Side-chain substitutions in a nanobody against a carboxymuconolactone decarboxylase-like protein

The target was a carboxymuconolactone decarboxylase-like domain-containing protein from Bacillota, possibly just one domain of it. The site was a mostly helical surface mixing charged and hydrophobic side chains.

Target sequence: MSYIDERKENGEMNKELVKSAPEIMKAFGDLHAEYTKESATTLVEKEMVALGISITIKCIPCMLAHITSFKKAGGTREQLVDVIKTCILMNGGPGTAYGAKALKMYDELD

Starting nanobody (VHH): QVQLVESGGGLVQAGGSLRLSCAASGSISSYYAVGWYRQAPGKQRELVAAILSDGNINYADSVKGRFTLSRDNAKNTVYLQMNSLKPEDTAVYYCNVLYFFEYWGQGTQVTVSS

Backbone model:
Amino acid sequence: MSYIDERKENGEMNKELVKSAPEIMKAFGDLHAEYTKESATTLVEKEMVALGISITIKCIPCMLAHITSFKKAGGTREQLVDVIKTCILMNGGPGTAYGAKALKMYDELD
Amino acid sequence: QVQLVESGGGLVQAGGSLRLSCAASGSISSYYAVGWYRQAPGKQRELVAAILSDGNINYADSVKGRFTLSRDNAKNTVYLQMNSLKPEDTAVYYCNVLYFFEYWGQGTQVTVSS
């Protein structure tokens, strides 16, 4: 199953969560909207931090979402490689394993 | 849940213009990104233009200077003004929003004849 397919599946599952818990999911969406407002960091910089965290905690759904956001904001493959270097420095083997997955997501997702 | 409805597609002669509209059921001012992708037969879907939450607009290099993305927050509608159309712009155009989740419209066909 491709990462495009996995991202689509995650989206469908999340629709059911929103139906089941609309108030908390709205509050979470509002938190996300606040996070993306203009601030001291650009959207690309914010997504680079989020990707570093997502790789470190090994959250595949988070990585799929943040690669998507990163690419939409104009994030480059070279910038992603630099995030992965930080993950390798700080996490070792898991940084390589999940870093490789993040690169493949970047190359596959539209 | 976000619902997206595209309109404004059709057949146009090369050099002509079209304006695509995408009406959203939710507030578009809170979306991380809102814009348009296109897919020609046998090709991968590609970004055309997106407005980001910081107000910046990203355009594909192939459409810069010819296409203009704008939004009307009061109407929850995003517009793609397509000028100087070329046969290679022929594709199904999809409205796309990214809030917490990514949502796609059903698509509207744009056909540019030579």
């Amino acid at each position: 199953m491709s990462y495009i397919d996995e991202r689509k599946e995650n989206g469908e599952m999340n629709k059911e969560l929103v139906k089941s818990a609309p108030e908390i999911m709205k509050a979470f969406g509002d938190l996300h909207a606040e996070y993306t407002k203009e601030s001291a960091t650009t959207l690309v910089e914010k997504e680079m931090v989020a990707l570093g965290i997502s790789i470190t905690i090994k959250c595949i759904p988070c990585m799929l979402a943040h690669i998507t956001s990163f690419k939409k904001a104009g994030g480059t493959r070279e910038q992603l490689v630099d995030v992965i270097k930080t993950c390798i420095l700080m996490n070792g083997g898991p940084g390589t394993a999940y870093g490789a997955k993040a690169l493949k997501m970047y190359d596959e997702l539209d | 849940q976000v619902q997206l409805v595209e309109s404004g597609g059709g057949l146009v002669q090369a050099g002509g213009s079209l304006r695509l509209s995408c009406a959203a059921s939710g507030s578009i001012s809170s979306y991380y990104a809102v814009g348009w992708y296109r897919q020609a037969p046998g090709k991968q879907r590609e970004l055309v233009a997106a407005i980001l939450s910081d107000g910046n607009i990203n355009y594909a290099d192939s459409v810069k200077g010819r296409f203009t993305l704008s939004r009307d927050n009061a109407k929850n509608t995003v517009y793609l003004q397509m000028n100087s159309l070329k046969p290679e712009d022929t594709a199904v155009y999809y409205c796309n929003v990214l809030y917490f989740f990514e949502y796609w419209g059903q698509g509207t066909q744009v056909t540019v004849s030579s």

The structures, and every effect on binding, came from computational prediction rather than measurement. Numbering runs sequentially along each chain, with no antibody scheme. Each variant was made from and compared with the parent sequence, meaning the best design up to that point.

L98K, in the binder's CDR3, was predicted to be unfavorable for binding. The leucine had rested against the target's S69 and K72, and the lysine variant could not be placed reliably. Putting a positive charge beside K72 was a plausible cause.

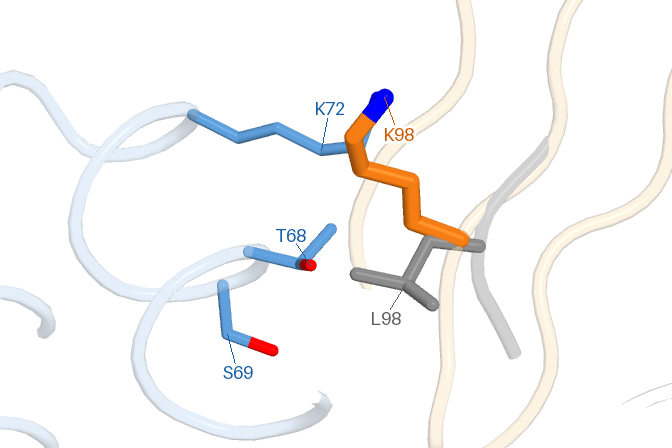
L98K laid onto the earlier pose near target T68, S69 and K72, with the old side chain gray, the new one orange and target residues blue. These views use one predicted model apiece and draw its polar contacts as dashes; the text counts only contacts that most of the models share.

S30W, in CDR1, was modelled as worse than the parent sequence. The serine had only grazed the target's A33, and with tryptophan the binding mode became uncertain. So slight an original contact did little to explain the result.

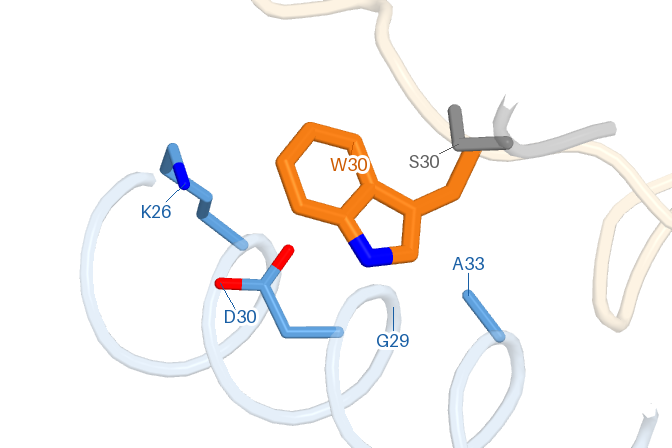
S30W with target K26, G29, D30 and A33.

The computed binding call for N58D, in CDR2, was a loss. The asparagine had hydrogen-bonded to the backbone of target K72, and no dependable complex emerged with aspartate. An amide can donate a hydrogen bond to a backbone carbonyl and a carboxylate cannot, which may have been the problem.

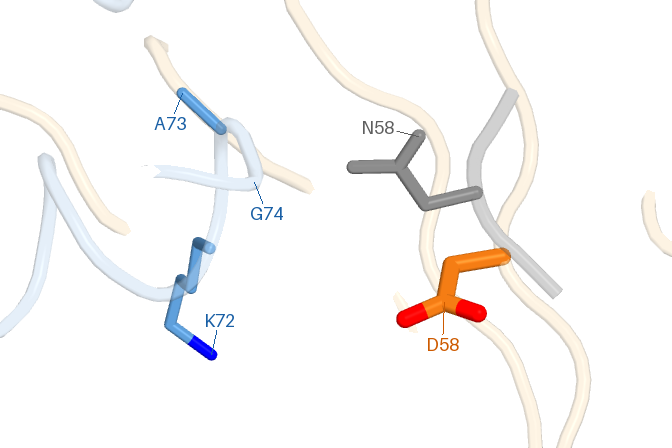
N58D with target K72, A73 and G74.

For Y32G, in CDR1, the expected effect on binding was unfavorable. The tyrosine had lain against target H32, T36, L43, E47 and S69, and hydrogen-bonded to the S69 backbone. Glycine left no side chain to fill that space, and the variant had no convincing placement.

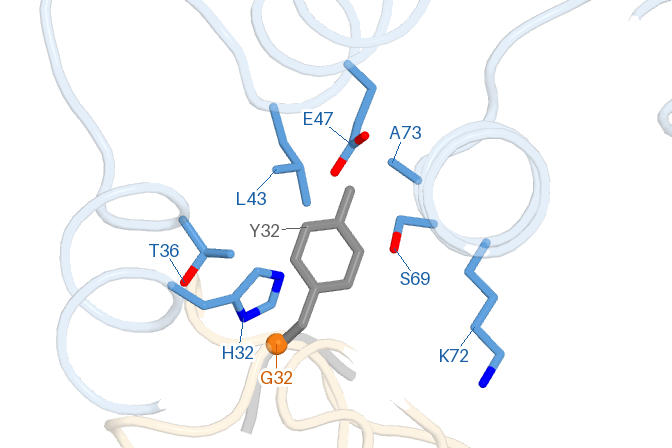
Y32G with target H32, T36, L43, E47 and S69.

Against the parent sequence, L52Y in CDR2 came out worse in the prediction. The leucine had nestled against the target's L43 and K72, whereas the tyrosine variant's position was unresolved. The spot probably suited leucine's shape better than a long, flat ring.

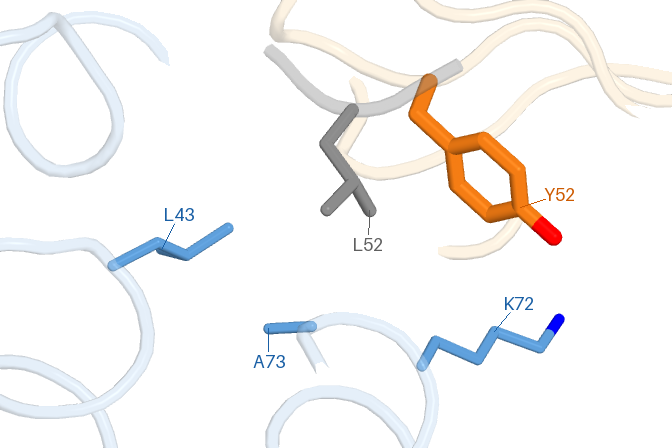
L52Y with target L43, K72 and A73.

The call for S30R in CDR1 together with F100Y in CDR3 was a predicted gain. Where serine had skimmed target A33, arginine packed against it and formed a salt bridge with target D30. The tyrosine kept phenylalanine's contacts with target M25 and F28 and added G29 and H32. Either substitution could have been responsible, and both went into the new parent sequence.

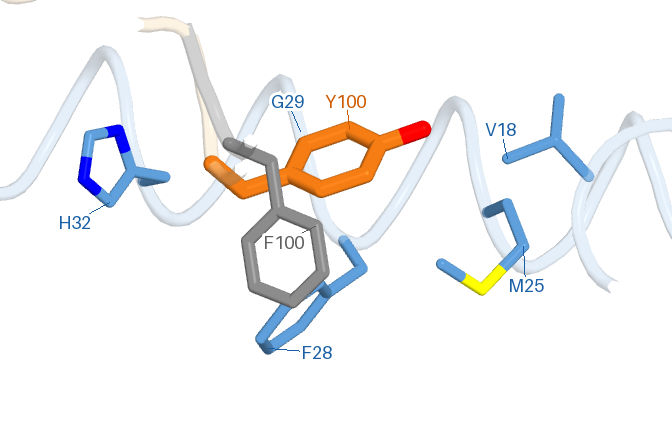
F100Y with target M25, F28, G29 and H32.

Y32N was predicted to be strongly unfavorable for binding. The tyrosine's broad contact with target H32, T36, L43, E47 and S69 gave way to a complex that could not be modelled with confidence. Asparagine can form hydrogen bonds, but it was presumably too short and polar to stand in for the ring.

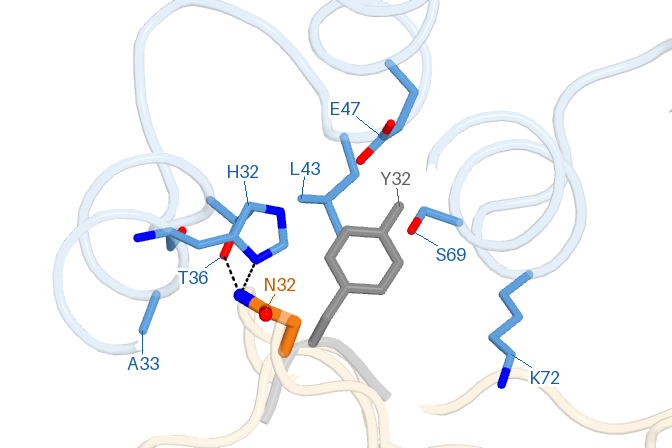
Y32N with target H32, T36, L43, E47 and S69.

L52P was computed to be far worse than the parent sequence. The leucine had been touching target L43, K72 and A73, and the proline variant found no reliable fit. Proline has less reach and restricts the backbone, so it may have both removed packing and distorted CDR2.

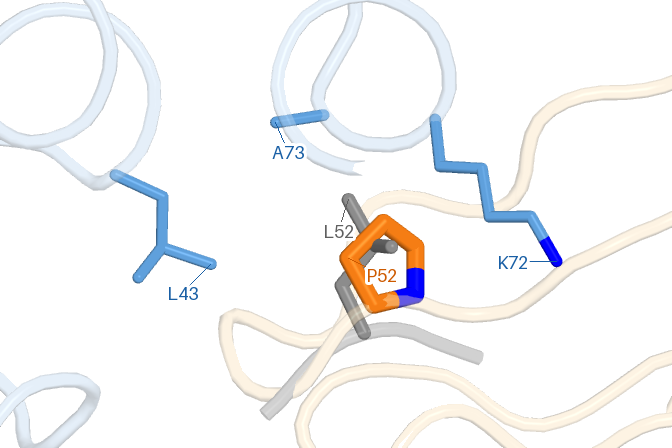
L52P with target L43, K72 and A73.

The modelled binding call for F101L, in CDR3, was a gain. Phenylalanine and leucine both sat against the target's N14, so the contacts did not explain the difference. A smaller, more flexible hydrophobic group may simply have fitted more easily. L101 was carried forward.

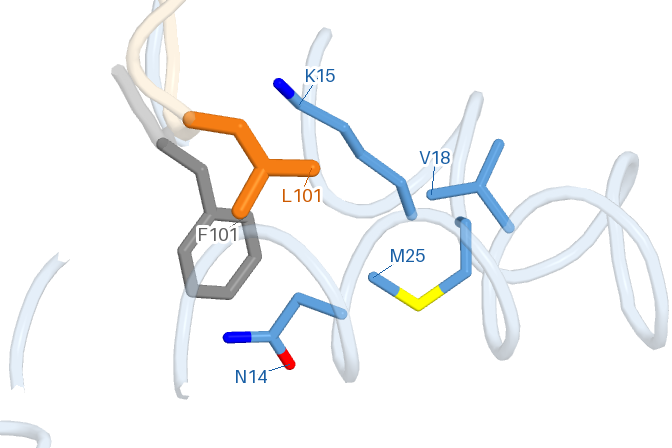
F101L with target N14, K15, V18 and M25.

N56R, in CDR2, had an unfavorable predicted effect. The asparagine had made no lasting contact with the target, while arginine hydrogen-bonded to the backbone of target A73. The binder's framework R45 also no longer sat close to the like charge of target R7. Both changes looked helpful on paper, leaving the result unexplained, and N56 stayed.

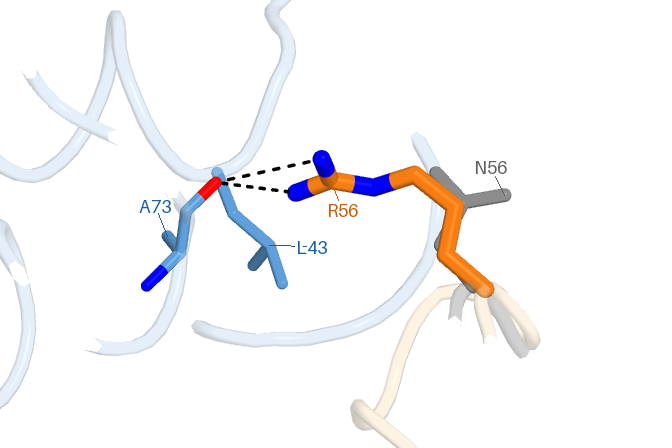
N56R with target L43 and A73.

Relative to the parent sequence, R30Y with L98Q was predicted to be worse. Tyrosine at 30 gave up the salt bridge to target D30 and only brushed target A33. Glutamine at 98 hydrogen-bonded to target S69 and K72 and still packed against K72, but no longer against S69. The binder's framework Y37 traded its hydrogen bond to K72 for packing, while its Q1 and Y32 stopped packing against target K15 and E47, respectively. The cost could not be assigned to either substitution alone.

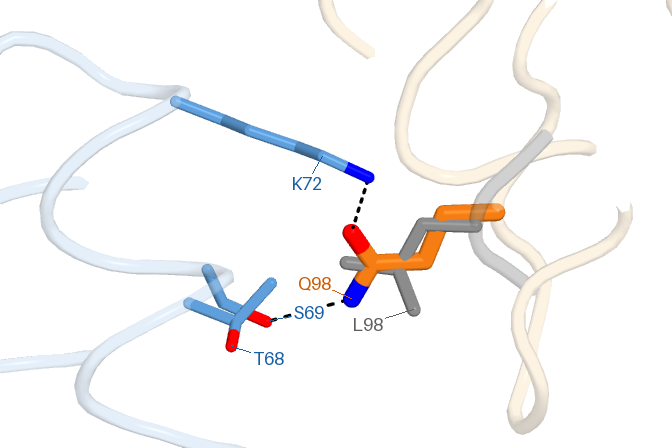
L98Q with target T68, S69 and K72.

The computed call for E102Q, in CDR3, was a large loss. The glutamate had formed a salt bridge with target K72, and its backbone had hydrogen-bonded to target K15. Glutamine kept only a hydrogen bond to K72. Since the side chains are nearly the same size, this pointed to the negative charge as the important feature.

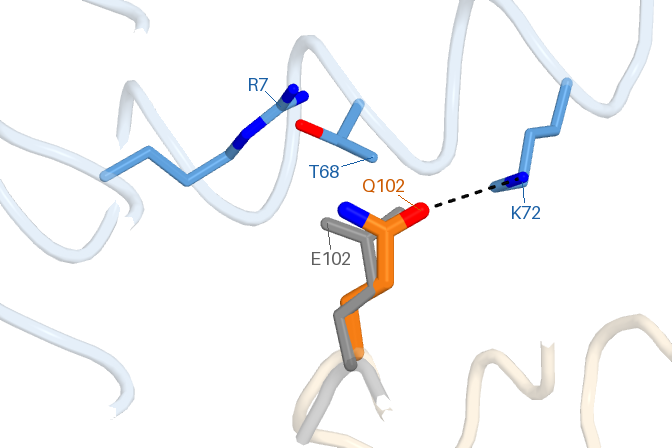
E102Q with target R7, T68 and K72.

Y99R, in CDR3, was expected to be favorable for binding. The tyrosine had lain against target G29 and hydrogen-bonded to its backbone, whereas arginine formed a salt bridge with target D30. The binder's L101 picked up contact with target K15, while its Q1 let go of K15 and its R30 stopped packing against target A33. The new charge pair likely outweighed those losses, and R99 joined the parent sequence.

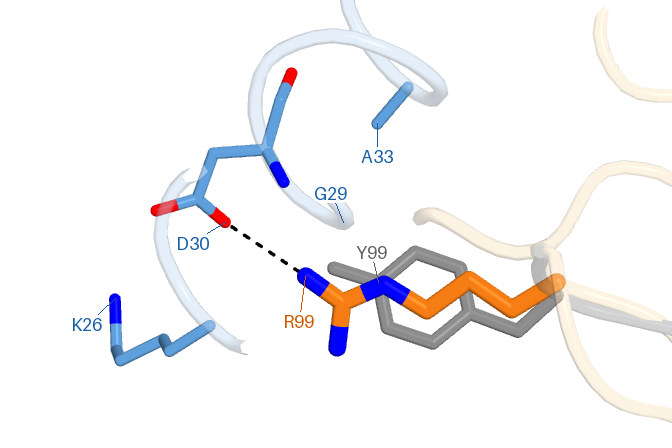
Y99R with target K26, G29, D30 and A33.

S53F in CDR2 with N96G in CDR3 was modelled as much worse than the parent sequence. The serine had hydrogen-bonded to the backbone of target T36, and the asparagine to target K72. Neither replacement had a side chain capable of those bonds, and the variant's placement was unreliable. Either substitution, or both, could have done the damage.

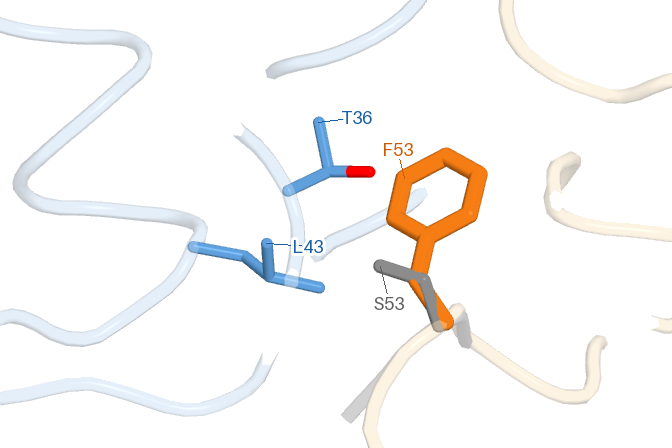
S53F laid onto the earlier pose near target T36 and L43.

The predicted binding call for Y32H was a large loss. Histidine still touched the target's H32, T36 and S69, but lost the tyrosine's packing with L43 and E47 and its hydrogen bonds to E47 and the S69 backbone. Elsewhere, binder R99 lost its salt bridge to target D30, and binder Y37 and L101 came away from target D110 and K15. The smaller ring apparently could not reach far enough.

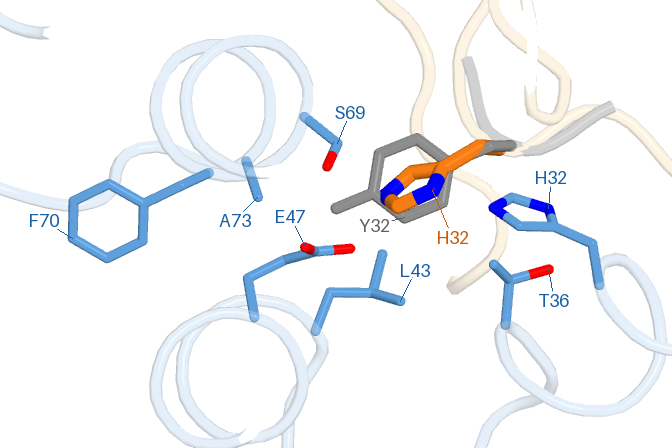
Y32H with target H32, T36, L43, E47 and S69.

Y100A had a strongly unfavorable computed effect. The tyrosine had covered target M25, F28, G29 and H32 and hydrogen-bonded to the M25 backbone. Alanine touched only F28 and H32, with a backbone hydrogen bond to the latter. The binder's L101 and Y103 also lost target K15, and its R30 came close to the positive target K37. This patch seemed to need a large ring.

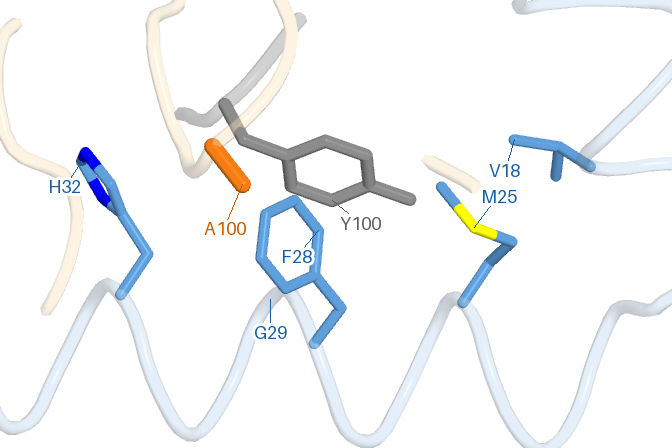
Y100A with target M25, F28, G29 and H32.

Compared with the parent sequence, L98Y was predicted to be better. Tyrosine packed against the same target residues as leucine had, S69 and K72. Binder Y32 stopped packing against target E47, binder Y100 lost target H32, and binder R30 sat near target K37, so the contacts offered no clear reason. A ring may have given the hydrocarbon stem of K72 a broader surface than leucine, lysine or glutamine could. Y98 was kept.

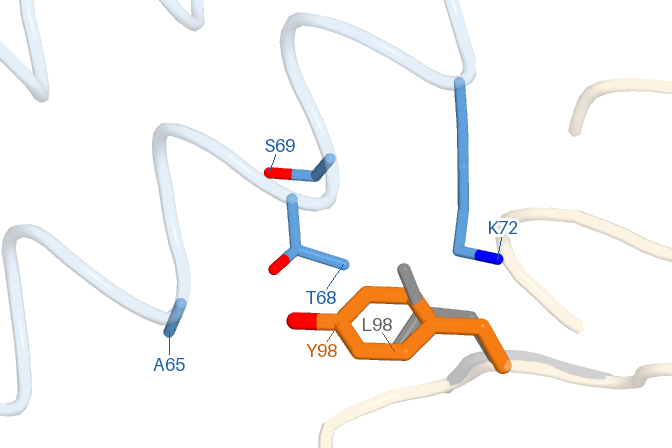
L98Y with target A65, T68, S69 and K72.

The modelled call for Y32L was a loss. Leucine preserved the packing with target H32, T36, L43 and S69, but could not make the tyrosine's hydrogen bonds to E47 and the S69 backbone. Binder D54 also lost contact with target L43. Hydrophobic bulk evidently did only part of the tyrosine's job.

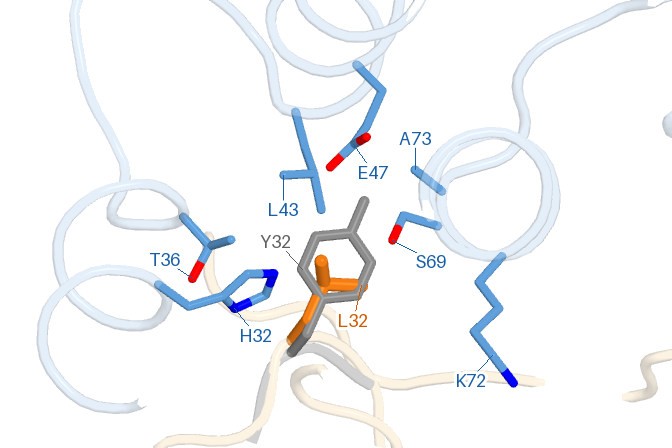
Y32L with target H32, T36, L43, E47 and S69.

D54K, in CDR2, was predicted to be very unfavorable for binding. The aspartate had sat against target E38 and L43, and the lysine variant could not be positioned with any certainty. A positive charge might have seemed a good partner for E38, but target K37 and K46 were also nearby, so repulsion or the extra length may have interfered.

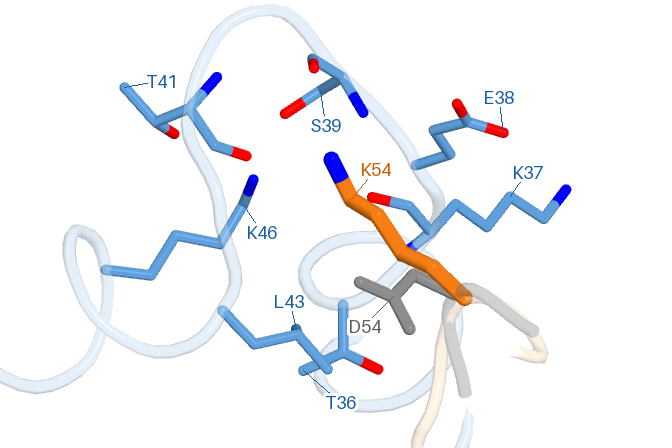
D54K laid onto the earlier pose near target K37, E38, L43 and K46.

The best design overall carried S30R, L98Y, Y99R, F100Y and F101L. It was predicted to bind far better than the starting nanobody, and its interface was modelled with confidence.

Final sequence: QVQLVESGGGLVQAGGSLRLSCAASGSISRYYAVGWYRQAPGKQRELVAAILSDGNINYADSVKGRFTLSRDNAKNTVYLQMNSLKPEDTAVYYCNVYRYLEYWGQGTQVTVSS

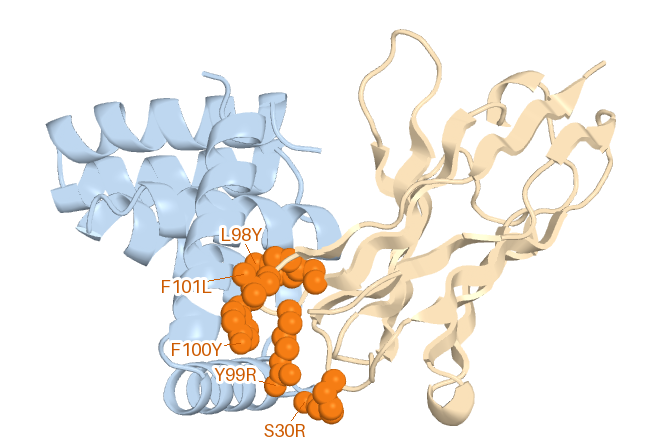
The whole final complex, with the target pale blue, the binder pale orange and side chains that differ from the start shown as orange spheres.

Taken together, the predictions favored tyrosine at binder position 32, where it packed against target H32, T36, L43 and S69 and hydrogen-bonded to E47 and the S69 backbone. Glycine, asparagine, histidine and leucine all fell short there. They also favored a large aromatic side chain at 100, over target M25, F28 and G29, and leucine at 52, against target L43 and A73.

Target K72 was the other focus. The preferred binder surrounded it with a negative charge at 102, a tyrosine ring at 98, and hydrogen bonds from Y37, N96 and, to its backbone, N58. Arginine was favored at 99, opposite target D30, and leucine at 101, against target N14 and K15. The case for R30 was weaker, since it was never tested alone and ended up near target K37 without its salt bridge.

The predictions argued against shrinking binder residues 32 or 100, neutralizing 102, or putting lysine at 54 or 98, aspartate at 58, tyrosine or proline at 52, tryptophan at 30 or arginine at 56. They also favored keeping S53 and N96, although those were only changed together.